# Editing a nanobody against a bacterial DEAD/DEAH box helicase

Target helicase segment: RAAFKSVTDGKQAAILVPTTILAFQHYKTFKDRLKDFPVTVDYVNRFKSAKEKKETLQKLSEGKIDIIVGTHGLLGKEVKFKDLGIMIID

Starting nanobody: EVQLVESGGGLVQAGGSLRLSCVASGIIFTLFLMAWYRQPPGNERDWVATIFRRRTWYADSVKGRFTVSRDNAKNTLYLQMNSLEPEDTATYYCWDILRGIWGQGTLVTVSS

Predicted starting complex, target first:
Amino acid sequence: RAAFKSVTDGKQAAILVPTTILAFQHYKTFKDRLKDFPVTVDYVNRFKSAKEKKETLQKLSEGKIDIIVGTHGLLGKEVKFKDLGIMIID
Amino acid sequence: EVQLVESGGGLVQAGGSLRLSCVASGIIFTLFLMAWYRQPPGNERDWVATIFRRRTWYADSVKGRFTVSRDNAKNTLYLQMNSLEPEDTATYYCWDILRGIWGQGTLVTVSS
Repeated sequence: RAAFKSVTDGKQAAILVPTTILAFQHYKTFKDRLKDFPVTVDYVNRFKSAKEKKETLQKLSEGKIDIIVGTHGLLGKEVKFKDLGIMIID
Repeated sequence: EVQLVESGGGLVQAGGSLRLSCVASGIIFTLFLMAWYRQPPGNERDWVATIFRRRTWYADSVKGRFTVSRDNAKNTLYLQMNSLEPEDTATYYCWDILRGIWGQGTLVTVSS
């Protein structure tokens, strides 16, 4: 596994995965592991409608998502983080 | 391979203190989302503390007595345990939540 990390004191984490299916699978795994903690996990991939994706990215920019899972599209110019602390490339 | 190794356990009298360490090894490792759990003898594993970036959470039974922290330069997670009680006797495990990796555990025994 290759990992690229941008390590700061920021509160948000991004996890990049190579495929749409893996993004959703990792999202489900992390959500389950974190269900008892106030840590918000969401995902962005092509399974979301354009409206859903816009809503998710808005929440991300407002700092309402602690961990975002997605594909290479998370590196696009339209993606804004409020306080990104780490990015993991899987 | 990524591994977690706990240490610092031992026998201590009630009222005493111990600091547990969890050293992470492997290629490019970060400790930004970690937890401590404990398993008392003959019982199920209980949650103790979680750390996510600068945010920490503690089980009610340890709040005010235990402190989780980390030193990223050493790839080490710590659990400072003060005012230990016999009920704190357990094997303590660290857990990397994102990777799903558990350590092997370190035994803490608190005698009265």

The site combines a hydrophobic strand surface (target Ala13, Ile67, Ile86, Ile88), a helix (Phe30, Arg33, Leu34) and loops bearing Asp9, Phe37 and Asp66. The binder meets it with all three CDR loops and some framework. Residues are numbered sequentially along each chain, without an antibody numbering scheme.

All structures and outcomes here are computed predictions, untested by experiment. Each step edits the best design so far and is compared with it.

## Contacts across the CDR loops

Step 1. Are binder edits Ile28Leu, Arg53Lys and Gly100Leu, taken together, affinity-enhancing, affinity-reducing or affinity-neutral?

Prediction: Strongly affinity-reducing, so they are dropped. Binder Arg53 in CDR2 had hydrogen-bonded to the backbone of target Thr8 and Gly10, while binder Ile28 and Gly100 only grazed target Ala3 and Arg33. The variant has no reliable pose, and no single edit can be blamed.

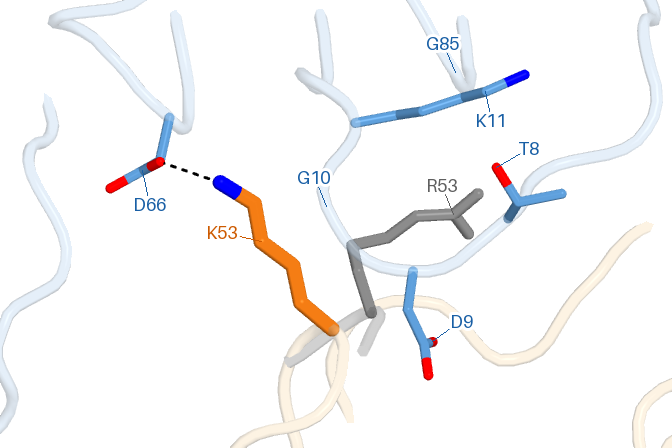
Arg53Lys near target Thr8, Gly10 and Asp66, with the old side chain gray, the new one orange and target residues blue. Only one of the repeated predictions is pictured each time, with dashes for its possible hydrogen bonds; some don't hold up in repeat predictions, and the text doesn't count them.

Step 2. Do Phe32Tyr, Arg54Lys and Leu98Arg reduce the binder's affinity?

Prediction: Yes, it seems to fall sharply, and the set is discarded. Binder Phe32 in CDR1 had rested on target Ile86 and Ile88, Arg54 on target Asp9, and Leu98 in CDR3 on target Phe30. Adding a hydroxyl and a charge at hydrophobic contacts may be costly, but no dependable pose emerges to show it.

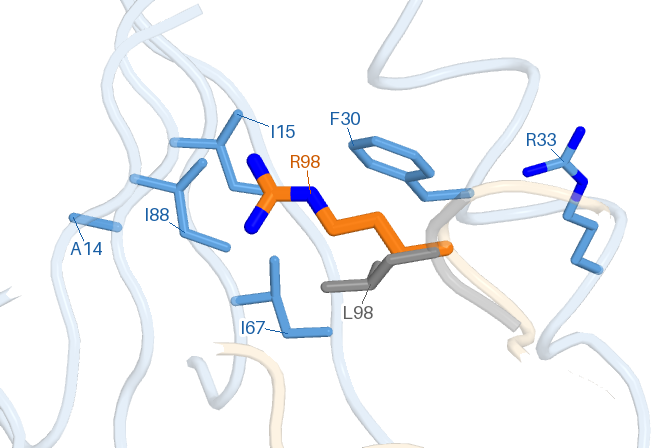
Leu98Arg laid onto the earlier design's pose, near target Ile15, Phe30 and Arg33.

Step 3. How does binding shift, if at all, with Phe29Ser, Phe32Lys and Arg53Asn?

Prediction: It shifts far downward, and none is kept. Binder Phe29 had no steady contact to lose. Lysine at 32 would bring a charge to the target's isoleucines, and asparagine at 53 may be too short for arginine's hydrogen bonds. With the placement uncertain, both remain guesses.

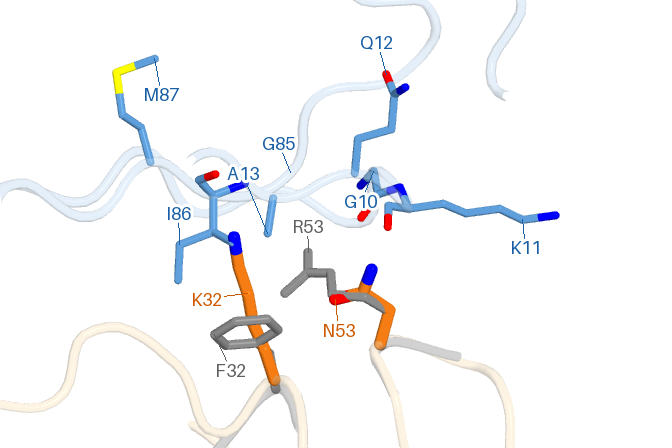
Arg53Asn and Phe32Lys laid onto the earlier design's pose, near target Gly10, Ala13 and Ile86.

## CDR2 and neighbouring CDR1

Step 4. Can Arg54His be regarded as beneficial for engaging the target?

Prediction: No, it is inconsequential, and Arg54 stays. The arginine lay against target Asp9, whereas histidine only brushes Asp9 and Lys11. Binder Phe29 also picks up target Phe4. The arginine's contact appears dispensable.

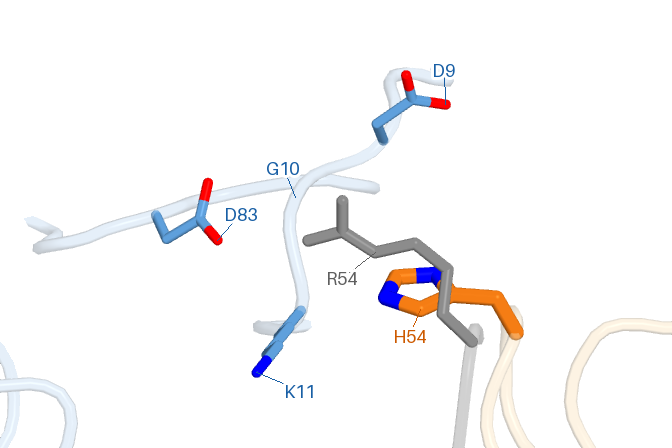
Arg54His beside target Asp9, Gly10 and Lys11.

Step 5. Is Phe52Trp affinity-enhancing, affinity-reducing or affinity-neutral?

Prediction: Affinity-reducing, so Phe52 stays. This CDR2 ring fits against target Val39, Asp66 and Ile67. With tryptophan the binder cannot be placed with confidence, which suggests too little room for a larger ring.

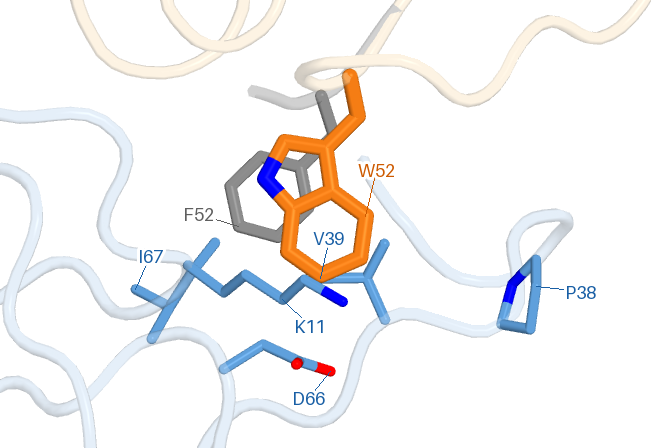
Phe52Trp among target Val39, Asp66 and Ile67.

Step 6. Do Ile28Asn, Phe32Ile and Leu33Ala lower affinity?

Prediction: Yes, it seems to drop steeply, and the starting design stands. Binder Ile28 scarcely reached target Ala3, but Phe32 covered target Ile86 and Ile88, and Leu33 met target Leu34. Shrinking both may leave that hydrophobic surface poorly filled, though there is no trustworthy pose to check.

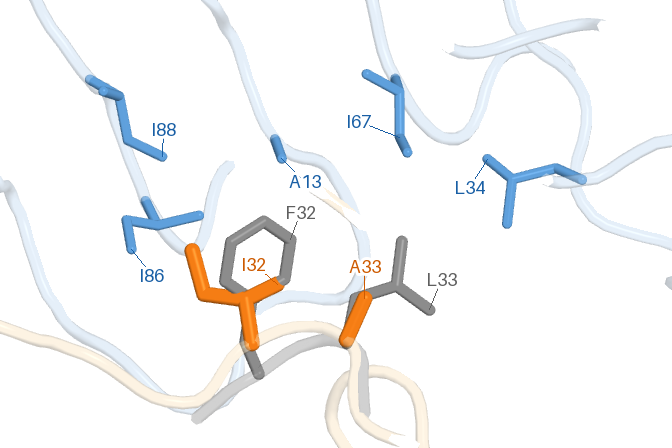
Phe32Ile and Leu33Ala laid onto the earlier design's pose, near target Leu34, Ile86 and Ile88.

Step 7. Which way, if any, does binding move with Arg53Phe?

Prediction: It moves upward, and this becomes the best design so far. The binder gives up its hydrogen bonds to target Thr8 and Gly10, and the ring settles against target Lys11, Gln12, Ala13, Gly85 and Ile86. The new packing may help, as may removing a positive charge near target Lys11.

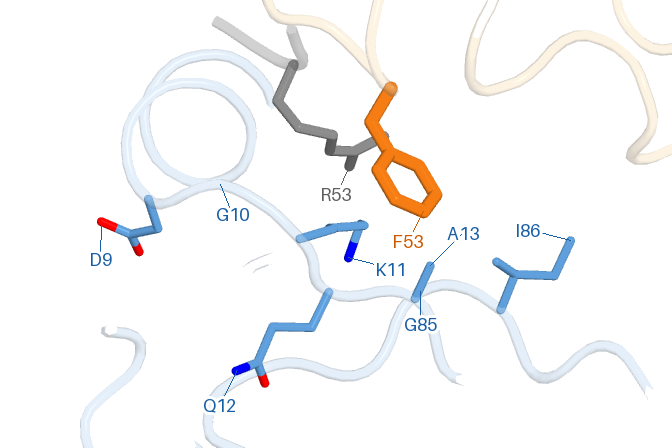
Arg53Phe against target Lys11, Gln12, Ala13, Gly85 and Ile86.

Step 8. Is Phe53Gly beneficial for target engagement?

Prediction: No, it makes little difference, and Phe53 is retained. Glycine loses the ring's packing and just skims target Gly10. Binder Arg54 gains a hydrogen bond to the backbone of target Asp9, and binder Phe32 trades target Ile88 for Gly85. These shifts may compensate, or step 7 may owe more to losing arginine than to gaining a ring.

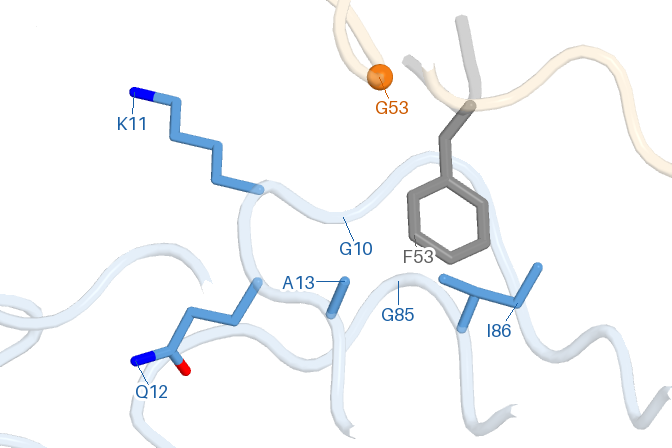
Phe53Gly near target Gly10, Lys11 and Ile86.

Step 9. Does Leu33Trp count as affinity-enhancing, affinity-reducing or affinity-neutral?

Prediction: Affinity-reducing, so Leu33 stays. Binder Leu33 touched target Leu34, while tryptophan reaches target Ala13, Phe30 and Ile67. Binder Phe53 gains target Asp9, but Phe32 loses target Ile88. The bulky ring may crowd its neighbour, so a wider reach need not mean a better fit.

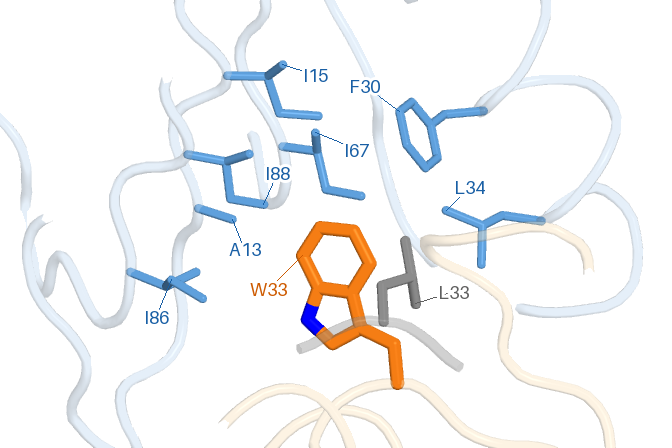
Leu33Trp among target Ala13, Phe30, Leu34 and Ile67.

## The target helix and flanking loops

Step 10. Does Leu98Ile weaken binding?

Prediction: No, affinity seems to increase, and the edit is carried forward. Binder residue 98 keeps its packing against target Phe30 and its backbone hydrogen bond to target Arg33. It loses target Ile15, and binder Leu33 eases away from target Leu34. These contacts do not explain the gain.

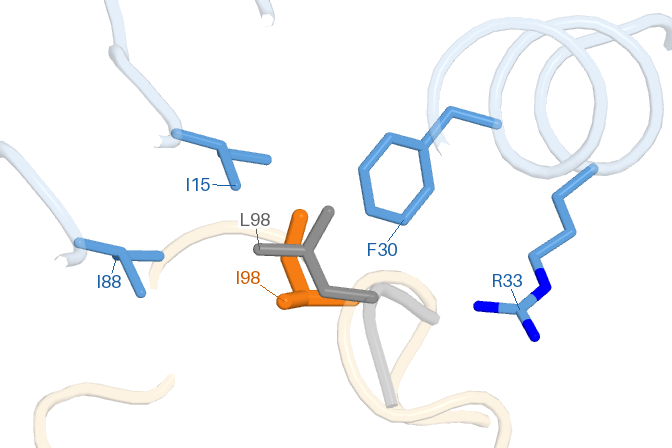
Leu98Ile beside target Ile15, Phe30 and Arg33.

Step 11. How does binding respond to Arg54Lys, Trp57Phe and Arg99Gly?

Prediction: It shifts upward, and all three join the best design so far. Binder Arg54 had no steady contact by now, whereas lysine forms a salt bridge with target Asp9. Binder Phe57 lies on target Pro38 and Val39, as tryptophan did. Gly99 removes a positive charge near target Arg1 and Arg33, which it touches only lightly. Better charge matching is plausible, but the credit belongs to the set.

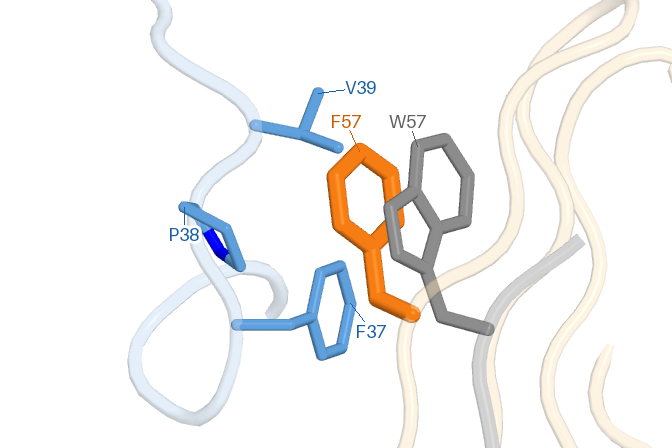
Trp57Phe against target Phe37, Pro38 and Val39.

Step 12. Can Leu33Asp, Phe53Ile and Ile98Val be considered beneficial?

Prediction: No, they are highly detrimental and are dropped. No credible pose remains. Binder Leu33 had lightly touched target Leu34 and Ile67, an unfavorable setting for aspartate's charge. That is only a suspicion, since the edits also shrink Phe53 by target Ile86 and Ile98 by target Phe30.

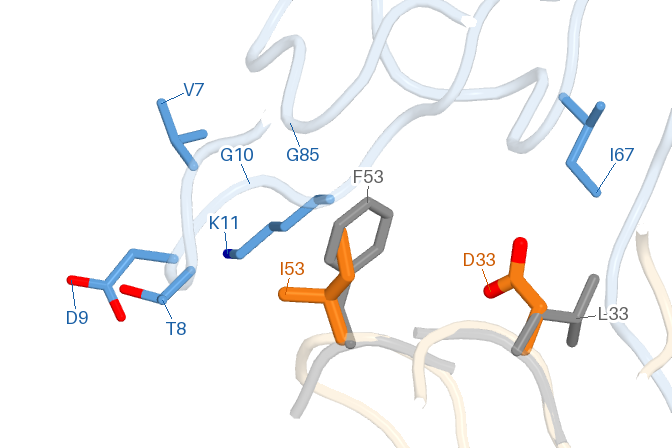
Phe53Ile and Leu33Asp laid onto the earlier design's pose, near target Gly10, Ile67 and Gly85.

Step 13. Is the reversal Ile98Leu affinity-enhancing, affinity-reducing or affinity-neutral?

Prediction: Affinity-neutral, so Ile98 stays. Leucine regains target Ile15 and keeps the Phe30 packing and the backbone bond to Arg33. Isoleucine's advantage in step 10 therefore looks uncertain, or dependent on the surrounding sequence.

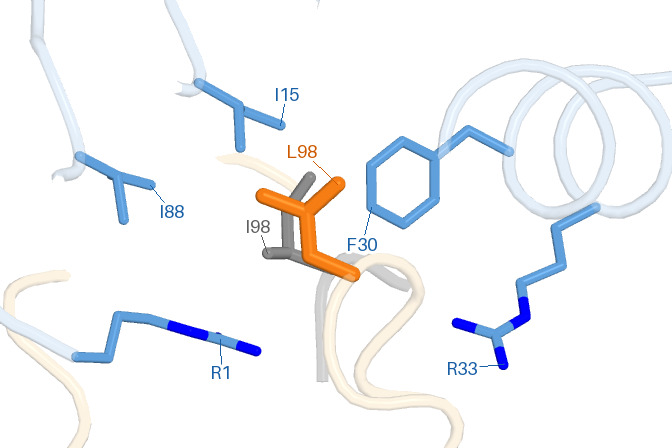
Ile98Leu beside target Ile15, Phe30 and Arg33.

Step 14. Does Gly100Glu reduce affinity?

Prediction: Yes, it seems to decrease greatly, and Gly100 stays. Glycine hardly touched target Arg33, whereas glutamate packs against it and forms a salt bridge. Binder Leu33 and Phe57 gain target Leu34 and Phe37, respectively. However, binder Tyr37 loses its hydrogen bond to target Asp36, Phe52 loses target Lys11, and Ile97 loses target Phe37. CDR3 may need glycine's small size or flexibility to seat the binder.

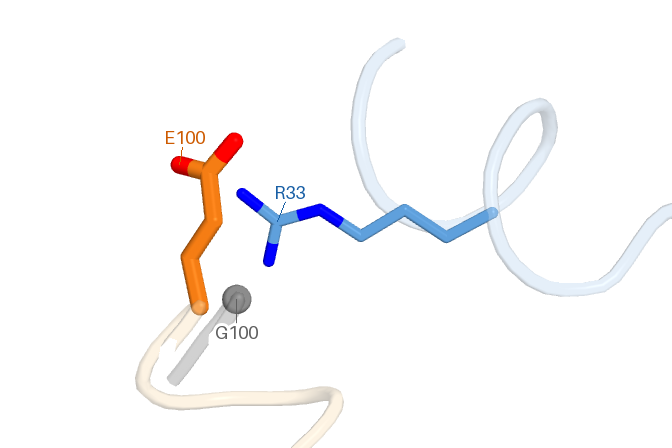
Gly100Glu beside target Arg33.

## The strand surface and its rim

Step 15. What happens to binding with Phe53Leu?

Prediction: It hardly shifts, and Phe53 is kept. Leucine holds target Lys11, Gln12 and Ile86 but releases Gly10 and Gly85. Binder Phe52 swaps target Lys11 for Ala13, which binder Phe32 loses, and binder Leu33 regains target Leu34. As with glycine, an aromatic ring appears optional here.

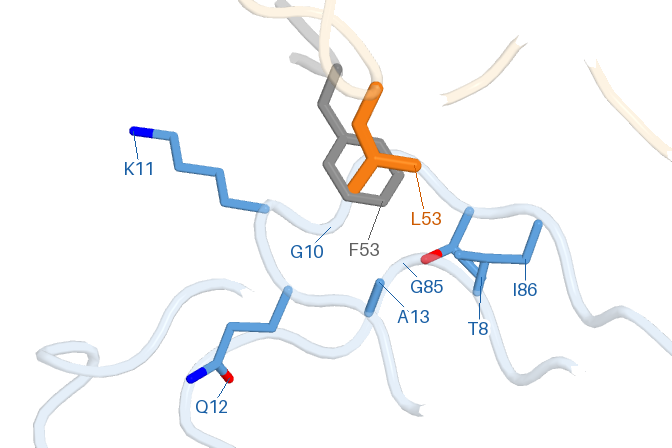
Phe53Leu against target Lys11, Gln12 and Ile86.

Step 16. Are Phe32Pro, Ile97Leu and Gly100Ser beneficial for engaging the target?

Prediction: No, they are very detrimental and are discarded. Binder Pro32 keeps target Ile86 but loses Ala13 and Ile88. Binder Leu97 retains target Phe37 and the backbone bond to Arg33, but no longer packs against that arginine. New hydrogen bonds, from binder Ser100 to target Arg33 and binder Thr30 to target Ser6, do not rescue the set. Lost packing and the loss of glycine are both possible causes.

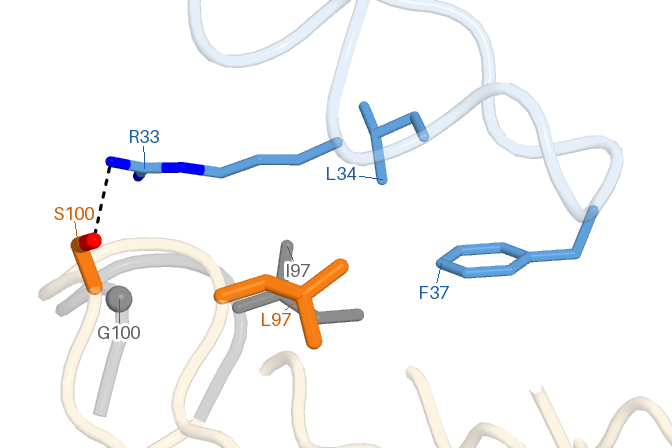
Ile97Leu and Gly100Ser near target Arg33, Leu34 and Phe37.

Step 17. Is Leu33Phe affinity-enhancing, affinity-reducing or affinity-neutral?

Prediction: Affinity-reducing, so Leu33 stays. Leucine's light contacts with target Leu34 and Ile67 give way to a ring on target Ile86. Binder Phe32 loses target Ala13 and Ile88, and Phe52 loses target Lys11. Like tryptophan, phenylalanine seems to compete with Phe32 for space.

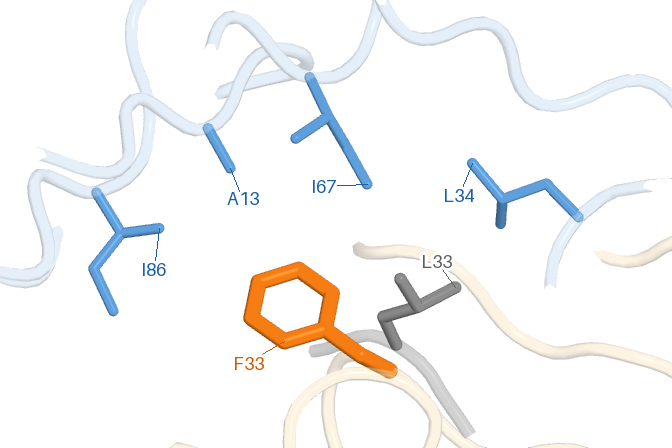
Leu33Phe among target Ala13, Leu34, Ile67 and Ile86.

## What this target wants from a binder

The best design overall comes from step 11 and carries Arg53Phe, Arg54Lys, Trp57Phe, Leu98Ile and Arg99Gly. It is predicted to bind far better than the start, with a confidently modelled interface.

Its sequence: EVQLVESGGGLVQAGGSLRLSCVASGIIFTLFLMAWYRQPPGNERDWVATIFFKRTFYADSVKGRFTVSRDNAKNTLYLQMNSLEPEDTATYYCWDIIGGIWGQGTLVTVSS

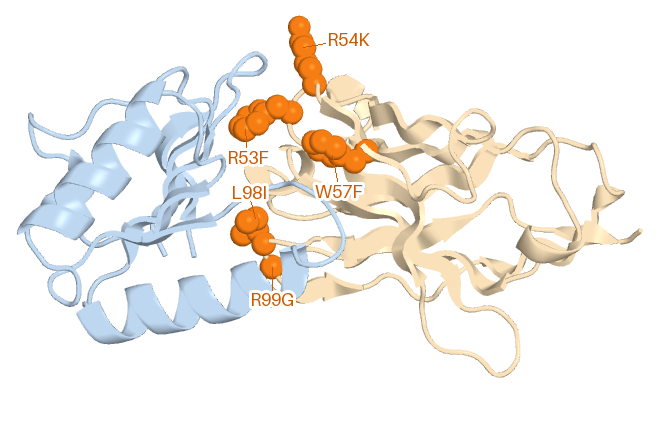
The whole final complex, with the target pale blue, the binder pale orange and side chains that differ from the start as orange spheres.

The predictions favor a hydrophobic core, with binder Phe32 on target Ala13, Ile86 and Ile88, and binder Phe52 on target Val39 and Ile67. Every replacement of Phe32 fared much worse, though always alongside other edits. Binder position 33 suits leucine, while 53 does about equally well with phenylalanine, leucine or glycine.

At the helix, they favor isoleucine or leucine at binder 98 against target Phe30, with the backbones of binder 97 and 98 hydrogen-bonding to target Arg33. Binder Trp47, Phe57 and Ile97 cover the target's Phe37 to Val39 loop. At the rim, binder Lys54 and Arg55 pair with target Asp9 and Asp66, and binder Tyr37 bonds to target Asp36, although none of these contacts was isolated.

The predictions argue against aromatic rings at binder 33, tryptophan at 52, arginine at 53 and, more tentatively, charges in the hydrophobic core. They favor keeping glycine at binder 100, where even a new salt bridge comes with much weaker predicted binding.